# Designing a nanobody against a bacterial HxlR-type protein

The target is a bacterial protein containing an HxlR-type helix-turn-helix domain, and the sequence here may cover only part of it. The binding site is mostly helical, with an adjoining loop. The binder is a nanobody (VHH) of 113 residues. Every structure and binding effect described here is computed, not measured.

Target sequence: MHTFKGKEYPCCTSLTMGVIGGKWKTVIIYHLIEGPLRYSELRKQMPSVTERTLSLQLKTLESDGIIDRKVYTTKPPLKVEYMLTDLGKSLIPLINAIADWGRKADEV

Starting binder sequence: DVQLQASGGGSVQAGGSLRLSCVASQNIDSFALLGWYRQVPGSQRERVALIKLGEIQYAGSVEGRFTISRDNAKNSIYLQMNNLKPEDSAVYYCRAQDVDDYWGQGTQVTVSS

Predicted starting complex, target first:
């Protein structure tokens, strides 16, 4: 059994899929590769996702330690950005491999 | 540690062409992001052309005029710049990123009217 952030997984691959699986988590990571983005900028890059879904995905990624949320101001209007942690950056080569497989599969 | 060496800049009249090259000190085949940015003094560095997770993206101002490419055997990234405009004058920087983020030293492009 493998434990990550208080959750148990039967194997290493199931742990990884628990962290990055689903429709939107890898898309969020994709948009954060170049650097930090504000919530409104992520919304513009992902117009088909609802606000509730995006917020939930961001909270999950933050809870898993994949992204950070940084508040730059102490008074409204707040400037808030999301960025990859060091752990989140360690996923980039894996996500690149997944995308590469997908491109090859699409060409078939 | 990866070192990037950018070259191919120079002066050209409007409508001309230049080809930028960026040579990496080691293999960059599996890097998630490869590309070119540019900067005019006093402004932020801006995206020009990227290969990001295998997908090519261009800034709107250069689409149709610039072409990014790579040669994995030579650890190199290229930017073919056609129909150059004075607005394209800048220092051009190459970037390569996987876990770590690497930048070239820049190469100056100057386009005169």
């Amino acid at each position: 059994m493998h434990t990550f952030k208080g959750k148990e997984y039967p194997c290493c691959t199931s742990l990884t899929m628990g962290v990055i699986g689903g429709k939107w988590k890898t898309v969020i990571i994709y948009h954060l590769i170049e650097g930090p983005l504000r919530y409104s900028e992520l919304r513009k890059q992902m117009p088909s996702v609802t606000e509730r879904t995006l917020s939930l995905q961001l909270k999950t990624l933050e809870s898993d330690g994949i992204i950070d949320r940084k508040v730059y101001t102490t008074k409204p209007p707040l400037k808030v950005e999301y960025m990859l942690t060091d752990l989140g950056k360690s996923l980039i080569p894996l996500i690149n491999a997944i995308a590469d497989w997908g491109r090859k599969a699409d060409e078939v | 540690d990866v070192q990037l060496q950018a070259s191919g800049g120079g002066s050209v009249q409007a409508g001309g062409s230049l080809r930028l090259s960026c040579v990496a000190s080691q293999n960059i085949d599996s890097f998630a992001l490869l590309g070119w940015y540019r900067q005019v003094p006093g402004s932020q560095r801006e995206r020009v052309a990227l290969i990001k997770l295998g997908e090519i993206q261009y800034a709107g101002s250069v689409e149709g005029r610039f072409t990014i490419s790579r040669d994995n055997a030579k650890n190199s990234i290229y930017l073919q710049m056609n129909n150059l405009k004075p607005e394209d004058s800048a220092v051009y920087y190459c970037r390569a990123q996987d876990v770590d983020d690497y930048w070239g030293q820049g190469t100056q492009v100057t386009v005169s009217s």

Numbering is sequential along each chain and follows no antibody scheme. The site includes the target's Tyr30, Ile33 and loop residue Glu34, along with a helical stretch from Lys89 to Arg103. All substitutions are in the binder, and each design is built on and compared with the baseline, the best design so far.

## Lysine 52 to asparagine

Is changing lysine 52 to asparagine predicted to weaken the interaction with the target?

Result: Yes, it weakens it greatly. In CDR2, Lys52 lies against the target's Tyr30 and Glu34 and forms a salt bridge with Glu34. Asparagine is shorter and uncharged, so it probably supplies neither the reach nor the charge pairing. No reliable bound structure emerges.

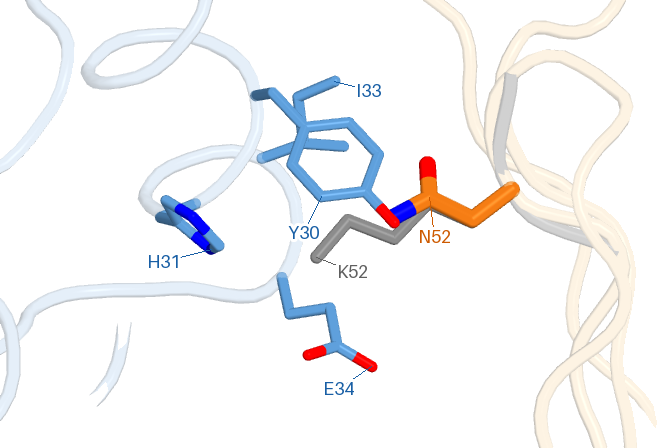
Lysine 52 (gray, old) to asparagine (orange, new), overlaid on the baseline pose, with the target's Tyr30, His31, Ile33 and Glu34 in blue. These views use one predicted model apiece and draw its polar contacts as dashes; the description keeps to bonds found in a majority of the models.

## Arginine 95 to serine

Say we change arginine 95 to serine. Gain, loss, or no real change in predicted binding?

Result: A large loss. Arg95, in CDR3, rests against the target's Glu34 and hydrogen-bonds to its backbone. Serine is likely too short to do either, and this design cannot be placed on the target with confidence.

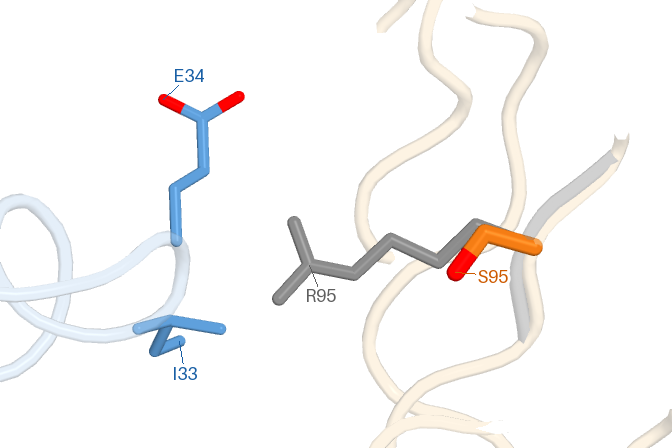
Arginine 95 to serine, overlaid on the baseline pose, with the target's Ile33 and Glu34.

## Lysine 52 to leucine

Does changing lysine 52 to leucine weaken or strengthen predicted binding?

Result: It weakens it sharply. Leucine could offer the target's Tyr30 a nonpolar surface, but it cannot form a salt bridge with Glu34. The binding mode becomes uncertain, suggesting that hydrophobic contact alone cannot replace lysine.

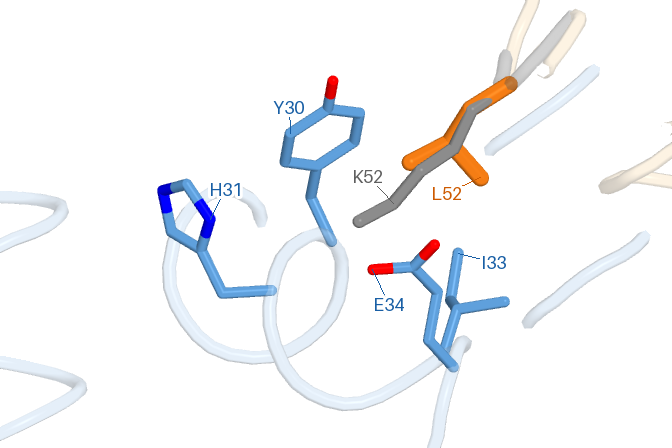
Leucine in place of lysine 52, overlaid on the baseline pose, with the target's Tyr30, His31, Ile33 and Glu34.

## Leucine 53 to glutamate

Is leucine 53 to glutamate an upgrade over the baseline for predicted binding?

Result: No, it is a major downgrade. Leu53, in CDR2, nestles against the target's Tyr30, Ile33 and Asn96, while its backbone hydrogen-bonds to Arg103. Glutamate yields no dependable pose, plausibly because burying a charge on this largely nonpolar patch is costly.

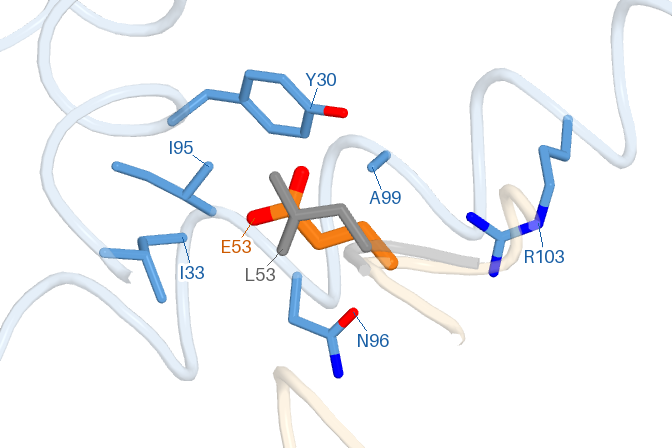
Leucine 53 to glutamate, overlaid on the baseline pose, with target residues including Tyr30, Ile33, Asn96 and Arg103.

## Leucine 33 to methionine and leucine 50 to valine

Does changing leucine 33 to methionine and leucine 50 to valine weaken the modelled interaction?

Result: No, it is essentially unaffected. Leu33, in CDR1, touches the target's Ile33 and Glu34, whereas methionine keeps only Glu34. In CDR2, Leu50 leans on Glu34, which the shorter valine only grazes. The binder's Lys52 picks up contact with Ile33, perhaps offsetting these losses. Neither substitution is kept.

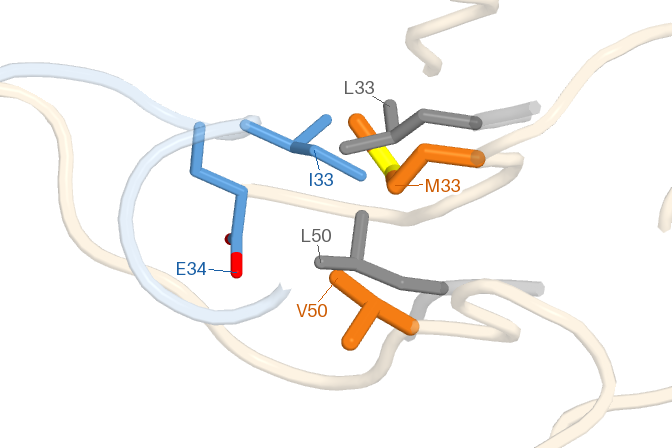
Leucine 33 to methionine and leucine 50 to valine, with the target's Ile33 and Glu34.

## Lysine 52 to arginine and arginine 95 to valine

Say we change lysine 52 to arginine and arginine 95 to valine. Gain, loss, or no real change in predicted binding?

Result: A large loss. Both original residues engage the target's Glu34, and without them no convincing complex forms. Arginine preserves the charge at 52, but valine cannot make the side-chain hydrogen bond of Arg95. That might suffice to explain the loss, though the two effects cannot be separated.

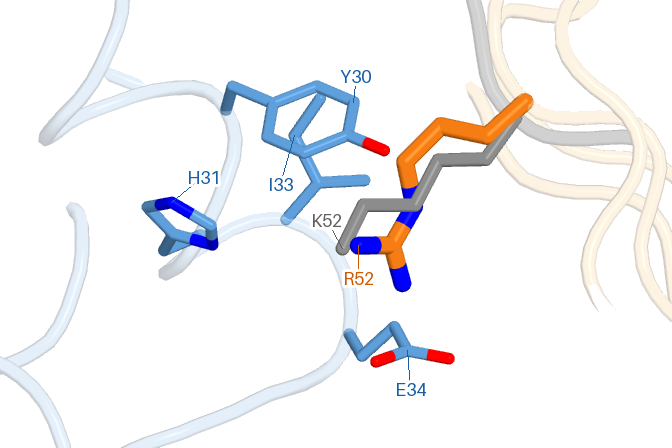
Lysine 52 to arginine, overlaid on the baseline pose, with the target's Tyr30, His31, Ile33 and Glu34.

## Aspartate 98 to threonine

Does changing aspartate 98 to threonine weaken or strengthen predicted binding?

Result: Neither; it holds steady. Both side chains at this CDR3 position merely brush the target's Ile92, so the charge probably matters little. The binder's Lys52 loses its packing against Glu34 at no evident cost. Aspartate stays.

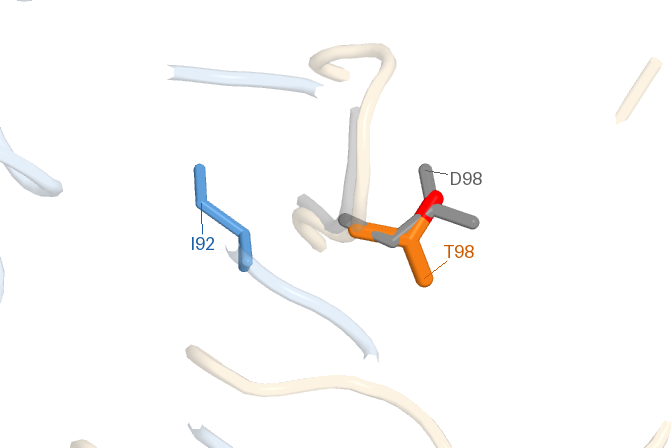
Aspartate 98 to threonine, with the target's Ile92.

## Leucine 50 to lysine

Is leucine 50 to lysine an upgrade for predicted binding?

Result: No, it is a steep downgrade. Leu50 sits against the target's Glu34, so a positive charge might seem suitable, yet the design has no trustworthy pose. The binder's Lys52 and Arg95 already flank that glutamate, and another long, positive side chain may crowd or repel them.

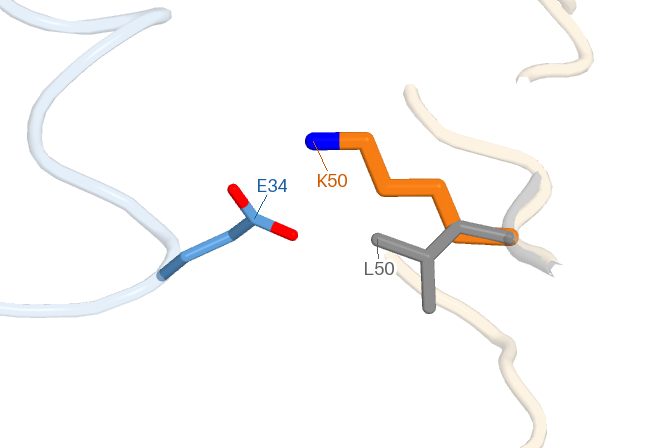
Leucine 50 to lysine, overlaid on the baseline pose, with the target's Glu34.

## Lysine 52 to phenylalanine

Does changing lysine 52 to phenylalanine weaken the modelled interaction?

Result: Yes, severely. An aromatic ring could in principle stack on the target's Tyr30, but no reliable arrangement is found. Like asparagine and leucine, phenylalanine cannot form the salt bridge to Glu34, a likely common cause of these losses.

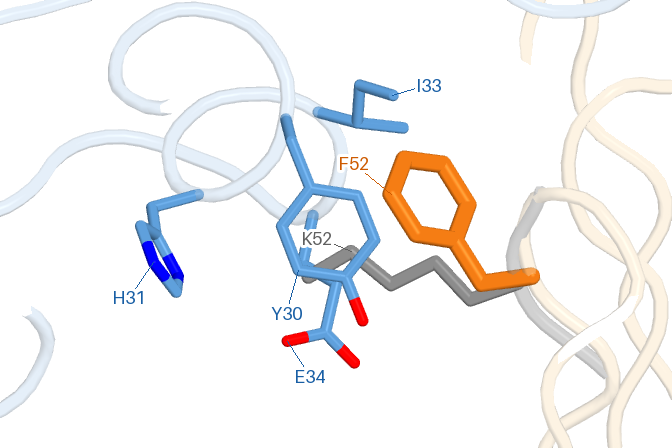
Lysine 52 to phenylalanine, overlaid on the baseline pose, with the target's Tyr30, His31, Ile33 and Glu34.

## Leucine 53 to methionine

Say we change leucine 53 to methionine. Gain, loss, or no real change in predicted binding?

Result: A gain. Methionine retains leucine's contacts with the target's Tyr30, Ile33 and Asn96 and the backbone hydrogen bond to Arg103, and it also reaches Ile95 and Ala99. Its longer, flexible, nonpolar side chain appears to fill the patch better. This design becomes the baseline.

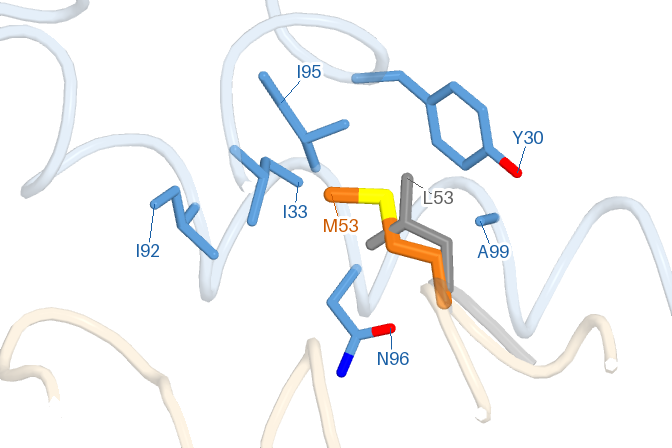
Leucine 53 to methionine, with target residues including Tyr30, Ile33, Ile95, Asn96 and Ala99.

## Glutamine 97 to leucine

Does changing glutamine 97 to leucine weaken or strengthen predicted binding?

Result: It strengthens it. In CDR3, Gln97 hydrogen-bonds to the backbone of the target's Ile33 in the starting design, but in the current baseline it only skims Ile33 and Ile92. Leucine settles against both, and the binder's Lys52 gains contact with Ile33. A hydrophobic side chain seems a better match for these isoleucines. Leu97 joins Met53 in the baseline.

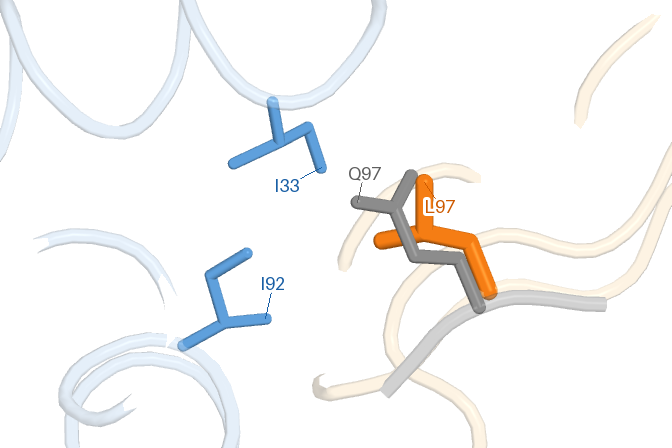
Glutamine 97 to leucine, with the target's Ile33 and Ile92.

## Leucine 33 to tyrosine and valine 99 to isoleucine

Is leucine 33 to tyrosine, together with valine 99 to isoleucine, an upgrade for predicted binding?

Result: No, it is a large downgrade. Leu33 fits against the target's Ile33 and Glu34, and Val99, in CDR3, rests on Pro93. Both replacements are bulkier and may overfill their spaces. With no credible pose and neither substitution tested alone, the cause remains open.

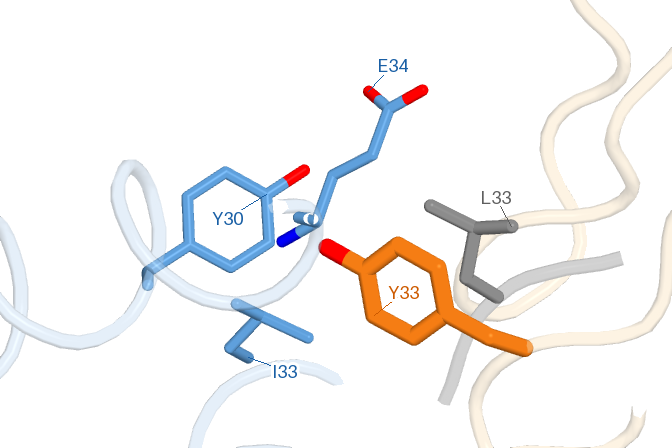
Leucine 33 to tyrosine, with the target's Tyr30, Ile33 and Glu34.

## Methionine 53 to leucine

Does changing methionine 53 to leucine, now alongside Leu97, weaken the modelled interaction?

Result: Yes, greatly. Leucine still touches the target's Tyr30, Ile33 and Asn96 but falls short of Ile95, and the binder's Lys52 loses contact with Ile33. A backbone hydrogen bond to Arg103, absent in this baseline, returns without rescuing the design. Methionine's reach again seems to matter, so it stays.

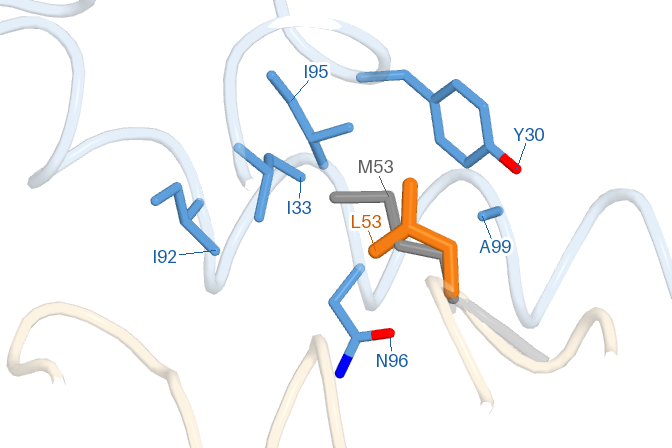
Methionine 53 to leucine, with target residues including Tyr30, Ile33, Ile95 and Asn96.

## Serine 30 to aspartate

Say we change serine 30 to aspartate. Gain, loss, or no real change in predicted binding?

Result: No real change. This CDR1 residue hydrogen-bonds to the target's Asn96 through its backbone, which aspartate does equally, so the side chain probably contributes little. The baseline is unchanged.

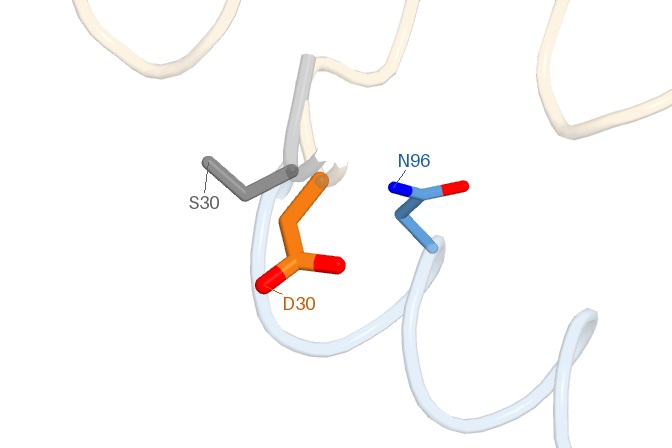
Serine 30 to aspartate, with the target's Asn96.

## Methionine 53 to glutamine

Does changing methionine 53 to glutamine weaken or strengthen predicted binding?

Result: It weakens it sharply. Glutamine is about as long as methionine, but would put a polar amide against the target's Tyr30, Ile33 and Ile95. The pose becomes unreliable, as with glutamate, suggesting that this position needs nonpolar character as well as length.

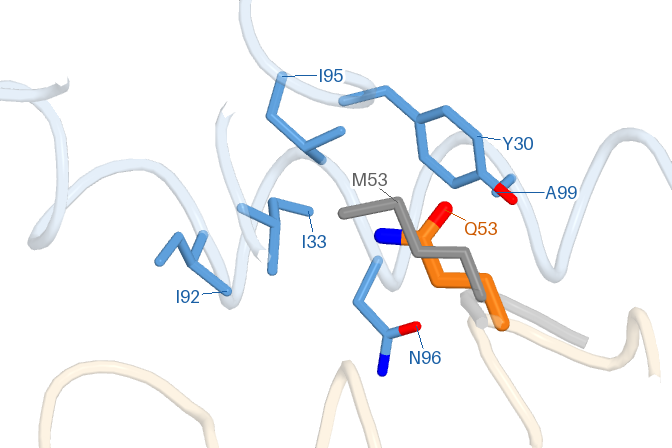
Methionine 53 to glutamine, with target residues including Tyr30, Ile33, Ile95 and Asn96.

## Serine 30 to histidine and glutamine 57 to leucine

Is serine 30 to histidine, together with glutamine 57 to leucine, an upgrade for predicted binding?

Result: Yes, it is an upgrade. His30 keeps the backbone hydrogen bond to the target's Asn96. In CDR2, Gln57 hydrogen-bonds to the target's Tyr30, whereas leucine makes only glancing contact. These contacts do not explain the gain, and neither substitution can be credited alone. Both enter the baseline.

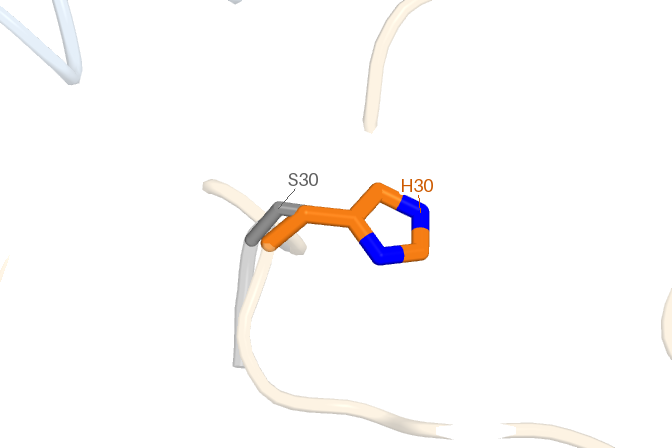
Serine 30 to histidine, with no target residue close enough to be drawn.

## Leucine 50 to valine

Does changing leucine 50 to valine, on its own, weaken the modelled interaction?

Result: No, it is essentially unaffected. Valine draws back from the target's Glu34, as it did when paired with Met33. Leucine's close contact thus seems dispensable, but there is no gain, and Leu50 stays.

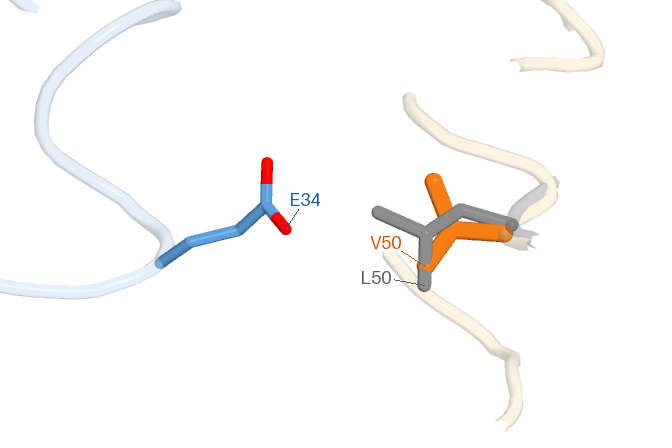
Leucine 50 to valine, with the target's Glu34.

## The best design

The best design carries serine 30 to histidine, leucine 53 to methionine, glutamine 57 to leucine and glutamine 97 to leucine. It is predicted to bind far better than the start, although its modelled interface is only moderately certain.

Final binder sequence: DVQLQASGGGSVQAGGSLRLSCVASQNIDHFALLGWYRQVPGSQRERVALIKMGEILYAGSVEGRFTISRDNAKNSIYLQMNNLKPEDSAVYYCRALDVDDYWGQGTQVTVSS

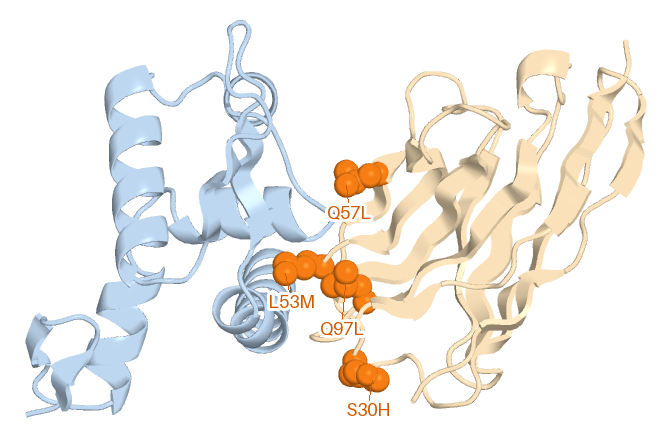
The final complex, with the target in pale blue, the binder in pale orange and the side chains that differ from the start as orange spheres.

## What this target wants from a binder

The predictions favor a well-partnered Glu34 on the target. The binder's Lys52 supplies a salt bridge, and Arg95 reaches the glutamate's backbone. In the final model, the framework residues Tyr37 and Arg47 add a hydrogen bond and a salt bridge, though neither is varied here.

They also favor fitted nonpolar side chains on the neighboring helices: methionine at binder position 53 for the target's Tyr30, Ile33 and Ile95, and leucine at 97 for Ile33 and Ile92. His30 and Leu57 help as a pair, for unclear reasons. The binder tolerates aspartate at 30, valine at 50 and threonine at 98.

The predictions argue against uncharged residues at binder position 52, short ones at 95, lysine at 50, and polar residues or a return to leucine at 53. They also disfavor tyrosine at 33 combined with isoleucine at 99.